Designing a minibinder against ribosomal protein bL21

The target is large ribosomal subunit protein bL21.

Target sequence: MFAVIKAGGKQYKVDRNSVIKVEKIDGELGSKIQFDQILMIGEYSKPSFIGTPIVKGAIVTAEITNQLKDNKIIAFKKKRRKNYRRKAGHRQELTELKILDITKQ

Starting binder sequence: GMTFEELLERYEERFAELLEEVKEGEIESKEEALAEFRKMAFNVLMRLMDDDFEDDDIDEFMEVNTRYHRELVEVLQQ

Predicted structure:
Amino acid sequence: MFAVIKAGGKQYKVDRNSVIKVEKIDGELGSKIQFDQILMIGEYSKPSFIGTPIVKGAIVTAEITNQLKDNKIIAFKKKRRKNYRRKAGHRQELTELKILDITKQ
Amino acid sequence: GMTFEELLERYEERFAELLEEVKEGEIESKEEALAEFRKMAFNVLMRLMDDDFEDDDIDEFMEVNTRYHRELVEVLQQ
Repeated sequence: MFAVIKAGGKQYKVDRNSVIKVEKIDGELGSKIQFDQILMIGEYSKPSFIGTPIVKGAIVTAEITNQLKDNKIIAFKKKRRKNYRRKAGHRQELTELKILDITKQ
Repeated sequence: GMTFEELLERYEERFAELLEEVKEGEIESKEEALAEFRKMAFNVLMRLMDDDFEDDDIDEFMEVNTRYHRELVEVLQQ
């Protein structure tokens, strides 16, 4: 069983125990969160539900496993000689999630 | 592979065929027509996800799909 969820303007195909990184969601590690913007639930060859535009009564439950900052511009600076150009890019804050369950009422 | 525009055009053609089958009585059951629609929509969305189409393309498909669902329901009520 898998779902397609919409979070932070992006879509993610997930099943139980998937690990994904999404735009920052406030919360401590171990906190549980729920997604209700579910576009689809099913199996590849036997679809159960497709959204029009969302699958009503569907919930994906996830656990926050990490809070991250990821900045490709900062990574390039670490591999180059020191330069006075600081704050060349803005760090993108991400939340790492582990998918716990996919349910449909 | 196919572009989003090509995939969407093909989906539109298939949907037009489904509507015509319903109007002509080739599909008599409302439940059967809706099941076929859901299967078509599911296959397109899975293709979009598996082939890593852009977020905006996926959103556009979902909007088109919602409109087509409404159209099908209206025809089935006639």

Every structure and binding outcome described here is a computational prediction, not a measurement.

Q: Would I58V+H69E strengthen the binder's grip? Both positions are in its third helix, where I58 rests against target Q11 and H69 against target T52.

A: No, the predicted grip weakens, so the starting design stays. V58 still touches Q11, E69 keeps the T52 contact and adds a hydrogen bond to it, and binder D55 now also leans on Q11. These contacts do not explain the loss, and either edit could be responsible.

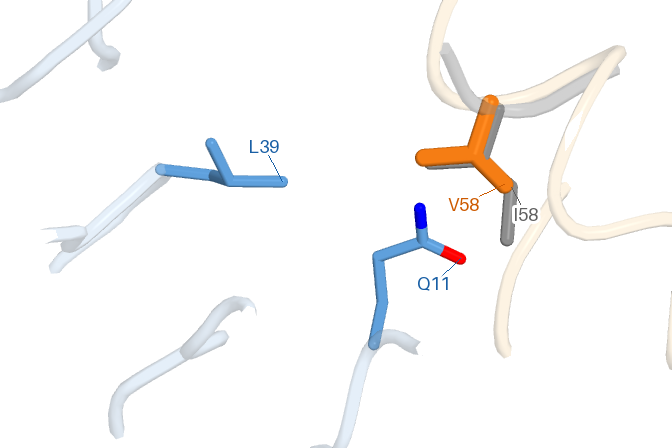
I58V near target Q11 and L39, with the old side chain gray, the new one orange and target residues blue. Throughout, dashed lines are the polar contacts of just the one model drawn; some don't hold up in repeat predictions, and the text doesn't count them.

Q: If the starting design acquires D51E+D55S, which way does binding move? D51, in helix 2, has no stable target contact. D55, in helix 3, lies against target K10 and makes a backbone hydrogen bond to target Q11.

A: Upward, the prediction says, and both edits are carried forward. E51 also has no lasting contact. S55 gives up K10 but keeps the backbone bond and adds another hydrogen bond to Q11. Serine's small hydroxyl group may suit the glutamine, although neither edit is tested alone.

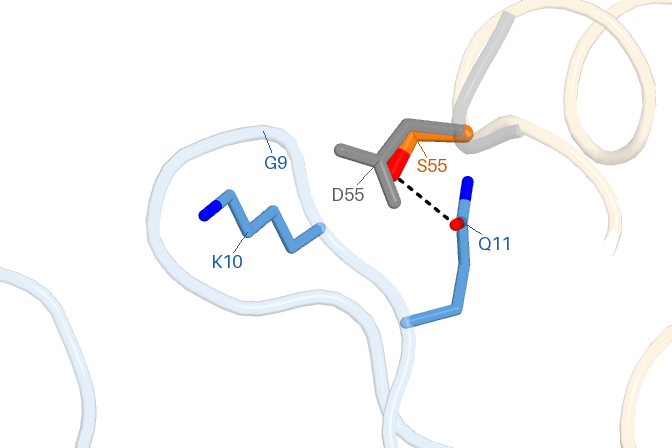
D55S near target G9, K10 and Q11, with the old binder overlaid on the new pose.

Q: Should I worry that E12R+E24A might wreck binding? Both glutamates are in binder helix 1, and neither holds on to the target.

A: No, predicted binding is left about the same, and the pair is not kept. R12 and A24 do not engage the target either, which is probably why a sizeable change in charge matters so little.

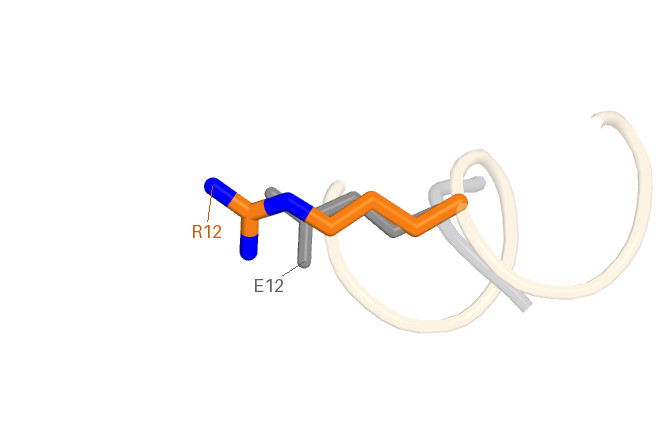
E12R, with no target residue close enough to draw.

Q: Consider M62Y, in helix 3, where the methionine nestles against target L39 and G51. Does it raise, lower or preserve binding?

A: It lowers predicted binding sharply and is dropped. Y62 touches L39 and hydrogen-bonds to its backbone, but loses G51, while binder T66 comes away from target T52. A rigid ring probably fits this spot less well than flexible methionine, and the added hydrogen bond does not appear to compensate.

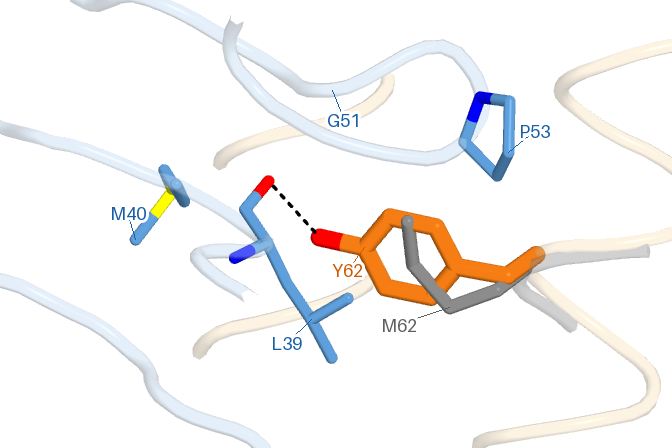
M62Y among target L39, M40, G51 and P53.

Q: Is E12R on its own something I'd regret ordering? The helix 1 glutamate it replaces has no regular partner on the target.

A: Not really; computed binding is essentially unchanged, and E12 stays. The arginine finds no partner either. This suggests that the earlier pairing with E24A hides no opposing effects that cancel out.

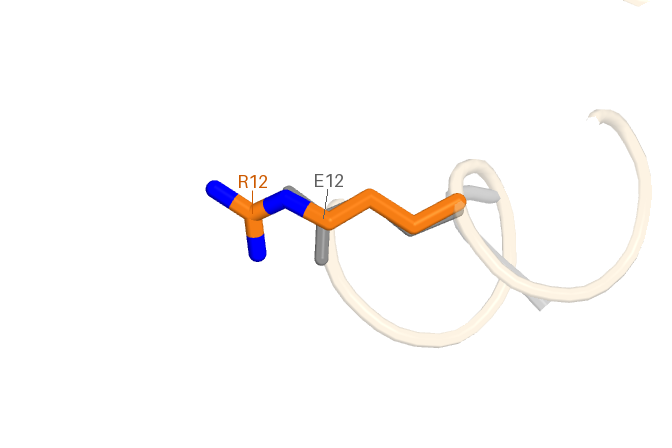
E12R, with no target residue near enough to show.

Q: Would the binder bind better or worse after A16L? This helix 1 alanine takes no steady part in the interface.

A: Neither; it is expected to be similar, so A16 remains. Leucine also stays out of the interface, and extra hydrophobic surface presumably earns nothing without a target surface to cover.

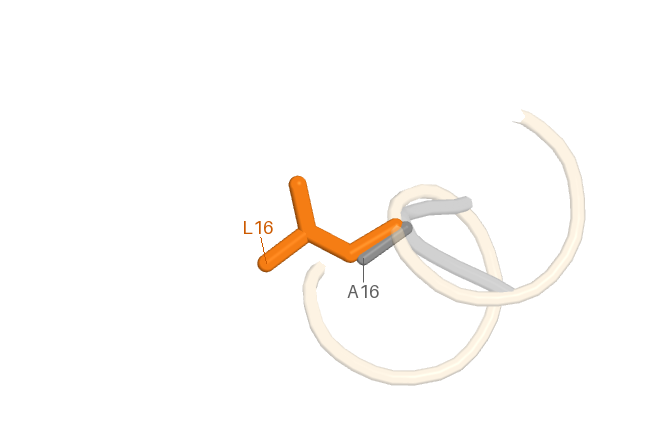
A16L, with no target residue in drawing range.

Q: Would K23R tighten the hold on the target? K23, also in helix 1, makes no lasting contact with it.

A: No, modelled binding stays roughly where it is, and the edit is set aside. Arginine keeps the positive charge and, like lysine, forms no stable link to the target.

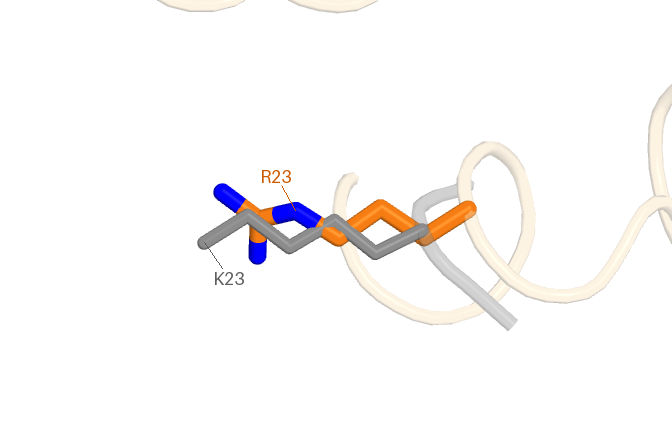
K23R, with no target residue close enough to appear.

Q: Suppose the best design so far acquires F42D. The phenylalanine, in helix 2, presses against target F2, M40 and S48. Which way does binding move?

A: Downward, by prediction, so F42 stays. D42 retains only M40. Binder R38 also loses target I50, and binder M46 loses target K13. A short, charged side chain is probably a poor cover for this largely hydrophobic patch.

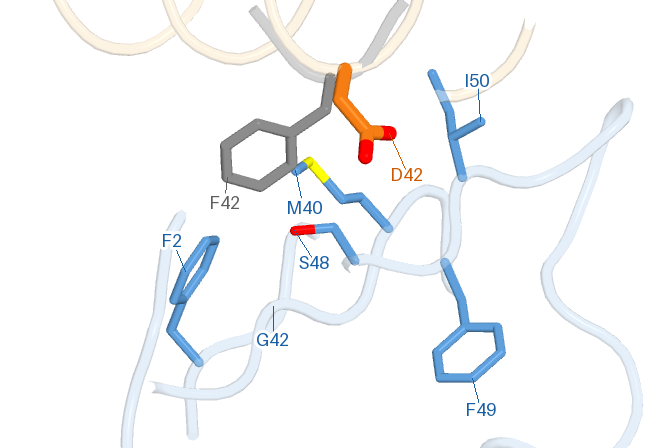
F42D beside target F2, M40, G42, S48, F49 and I50.

Q: I'm worried F42L+M62R might wreck binding. Should I be? Binder F42 covers target F2, M40 and S48, and binder M62 meets target L39 and G51.

A: Yes, binding is predicted to worsen greatly, and the candidate is discarded. No reliable bound arrangement emerges, so its contacts cannot be read. Placing a charge by L39 while shrinking the side chain over M40 is a plausible cause, but each edit's share is unknown.

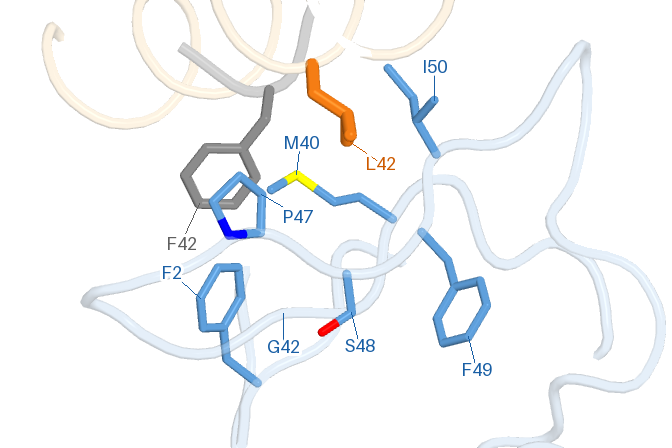
F42L with target F2, M40, G42, P47, S48, F49 and I50.

Q: Consider D59Y+T66Y in helix 3. D59 forms a salt bridge with target K6 and a hydrogen bond with target Q11, while T66 rests on target T52. Does the pair raise, lower or preserve binding?

A: It lowers computed binding by a wide margin and is not kept. The binder cannot be placed on the target with any certainty. Tyrosine cannot supply the charge that pairs with K6, and two large rings may crowd the surface, but both explanations are inferences.

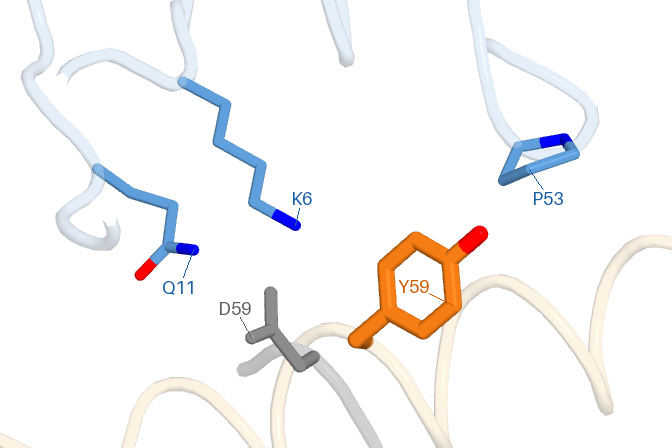
D59Y near target K6, Q11 and P53.

Q: Would I regret ordering R14K? This arginine in binder helix 1 has no consistent target contact.

A: Not really; predicted binding hardly differs, and R14 is retained. Lysine carries the same charge and likewise plays no evident role at the interface.

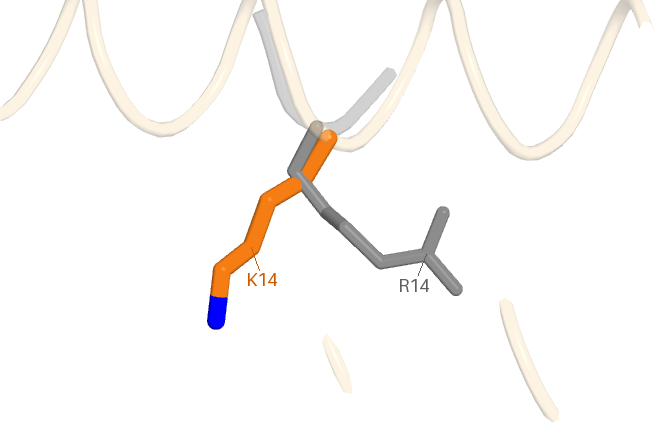
R14K, with no target residue near enough to draw.

Q: Would binding be better or worse after A41I+M49L, both in helix 2? A41 touches target I50, and M49 reaches across target V4, Q11, Y12 and K13.

A: Worse, according to the prediction, so neither edit stays. I41 still meets I50, but L49 keeps only V4, and the binder shifts. Binder F42 trades target S48 for P47, binder L45 leaves I50, and binder D50 loses its salt bridge to K13. Branched leucine may lack methionine's reach along this strand, though added bulk at position 41 could also drive the shift.

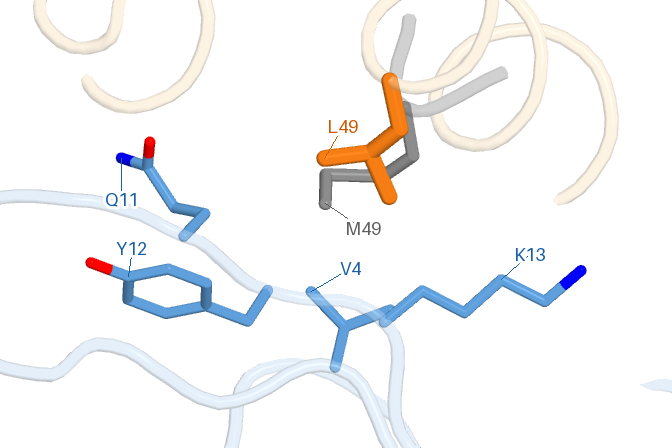
M49L beside target V4, Q11, Y12 and K13.

Q: Would D52E strengthen the grip? D52 sits in the binder loop between helices 2 and 3 and only grazes target K77.

A: No, the modelled grip is about the same, and D52 stays. The longer E52 has no persistent target contact, suggesting that the brush with K77 contributes little.

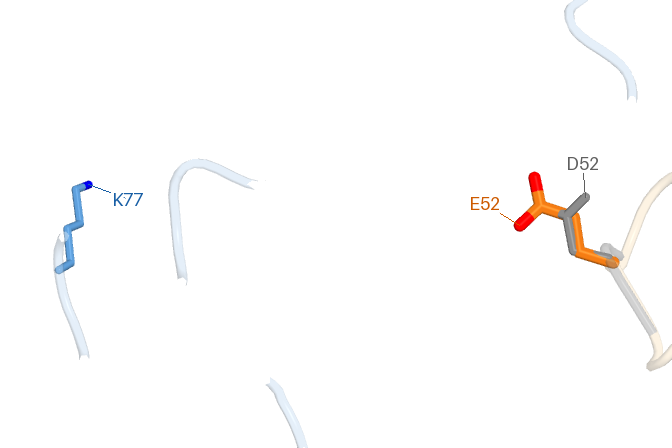
D52E with target K77.

Q: If the best design so far takes on M46L, where does binding go? M46, in helix 2, lies against target F2, K13 and M40.

A: Upward in the prediction, and this candidate becomes the best design so far. L46 keeps F2 and M40 and lets go of K13. Elsewhere, binder L45 gains target L39, binder M62 gains target P53, and binder N65 hydrogen-bonds to the backbone of target G51. The more compact leucine may fit the hydrophobic patch in a way that lets both helices settle more snugly.

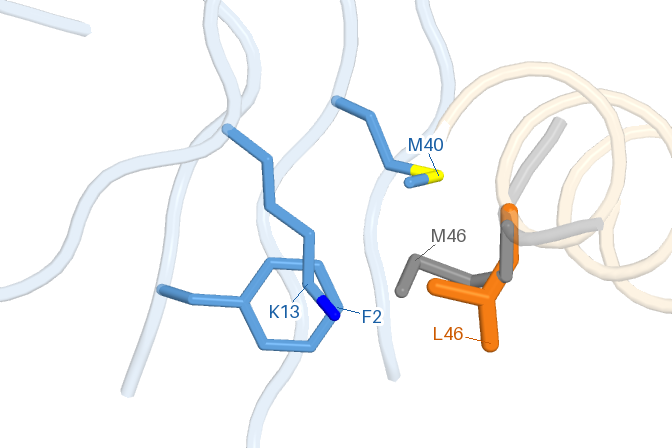
M46L beside target F2, K13 and M40.

Q: Should I worry about I58T+D59L in helix 3? I58 leans on target Q11, and D59 bonds with both target K6 and Q11.

A: Yes, predicted binding is far worse, and the pair is dropped. T58 still touches Q11, but L59 merely rests against K6, without the salt bridge or the hydrogen bond. The binder shifts: its S55 loses the backbone bond to Q11, its L45 leaves target I50, and its N65 loses target G51. Removing the acid is a likely cause, though I58T may contribute.

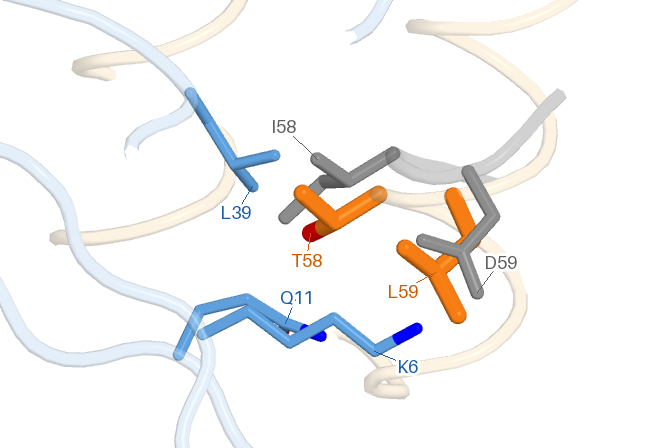
I58T+D59L near target K6, Q11 and L39.

Q: Consider R38M, in helix 2, where the arginine lies against target I50. Does it raise, lower or preserve binding?

A: It lowers modelled binding, so R38 stays. M38 touches I50 too, and the contacts do not account for the difference. A hydrophobic neighbour on the target does not guarantee that a more hydrophobic side chain will help.

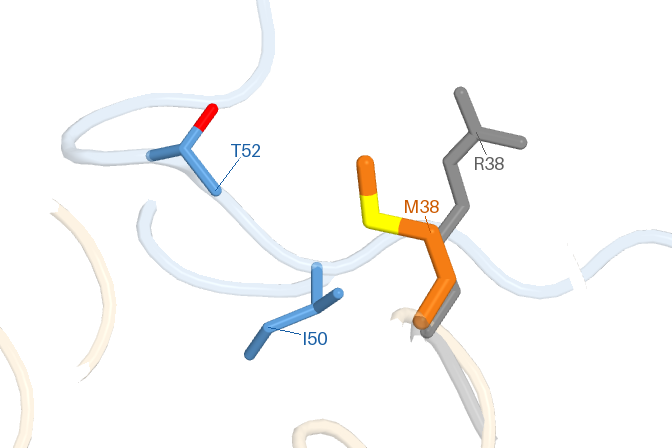
R38M near target I50 and T52.

Q: Is A41G an order I'd regret? The methyl group of this helix 2 alanine sits against target I50.

A: Not really; binding is predicted to be about level, and A41 is retained. Glycine only skims I50, and binder M62 loses target P53. Those contacts seem to matter little by themselves.

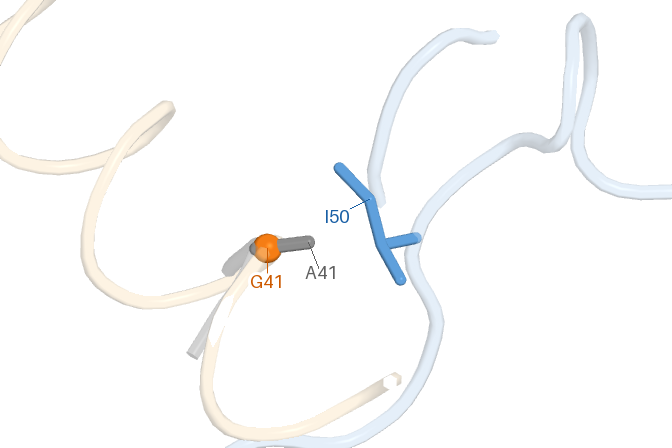
A41G beside target I50.

Q: Would the binder do better or worse with L45F? L45, in helix 2, fits against target L39, M40 and I50.

A: Much worse, the prediction indicates, and the edit is discarded. F45 keeps those partners and adds target V4, but binder N65 loses its hydrogen bond to the target G51 backbone. The larger ring may overfill the space and disturb the seating of helix 3, despite touching more of the target.

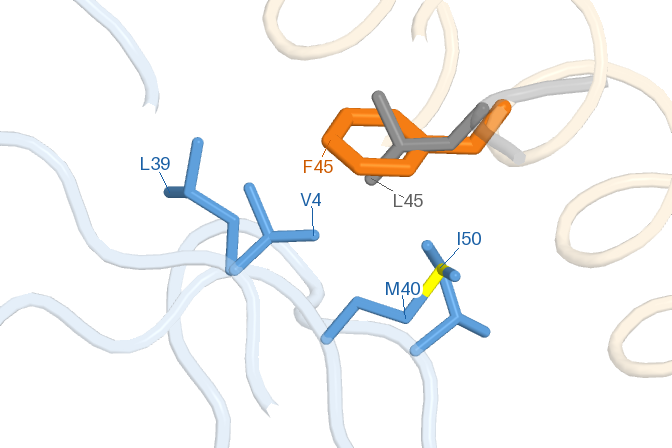
L45F among target V4, L39, M40 and I50.

Q: Would D59E strengthen the grip? In helix 3, D59 pairs with the charge of target K6 and hydrogen-bonds to target Q11.

A: No, computed binding stays roughly where it is, and D59 remains. E59 keeps the salt bridge but loses the bond to Q11. Alongside the large predicted losses for candidates with tyrosine or leucine here, this suggests that the charge matters more than that hydrogen bond.

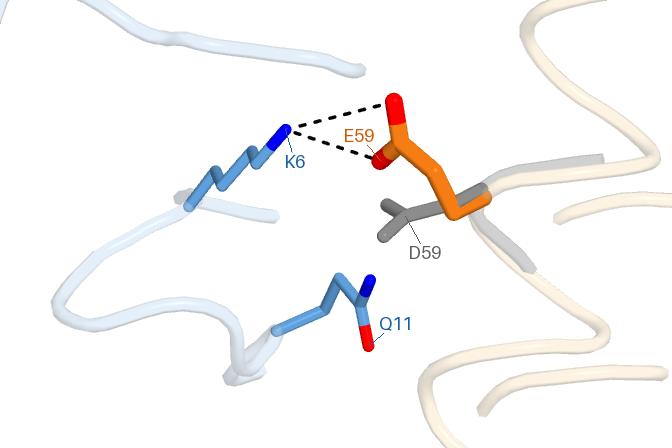
D59E near target K6 and Q11.

The best design overall carries D51E+D55S+M46L. It is predicted to bind far better than the starting design, with a confidently modelled interface.

Final binder sequence: GMTFEELLERYEERFAELLEEVKEGEIESKEEALAEFRKMAFNVLLRLMDEDFESDDIDEFMEVNTRYHRELVEVLQQ

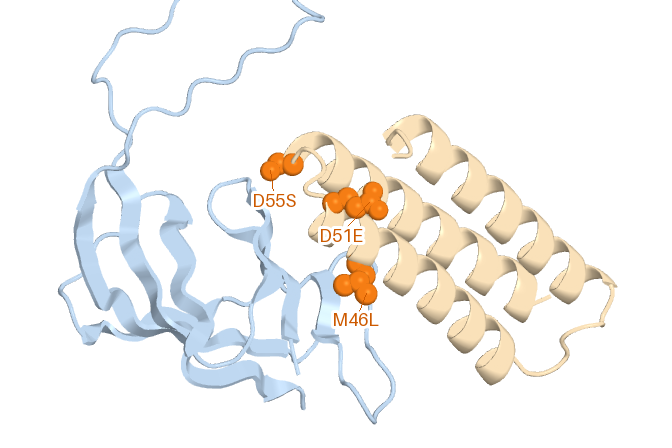
The whole final complex, with the target pale blue, the binder pale orange and side chains that differ from the start as orange spheres.

The predictions favor a binder that lays helices 2 and 3 over the target's hydrophobic F2, V4, L39, M40 and I50 with closely fitting side chains. That means a large nonpolar residue such as phenylalanine at binder position 42, which ends up against target M40, G42 and S48, and leucines at 45 and 46. Flexible methionines appear to suit position 49, along the target strands, and position 62, between target L39 and the G51 to P53 loop. Arginine is preferred to methionine at 38, and either alanine or glycine serves at 41.

Around this core, the predictions favor polar partners: an acid at binder position 59 for target K6, D50 for target K13, and probably serine at 55 for target Q11, which binder I58 also touches. Binder N65 bonds to the target G51 backbone, while T66 and H69 rest on target T52.

They disfavor the aromatic replacements tried at binder positions 45 and 62, and aspartate at 42. Losing the acid at 59 or the methionine at 49 also looks risky, although that evidence comes from paired edits. The edits tried in helix 1 leave predicted binding about the same, so fit and charge pairing along helices 2 and 3 appear to matter most.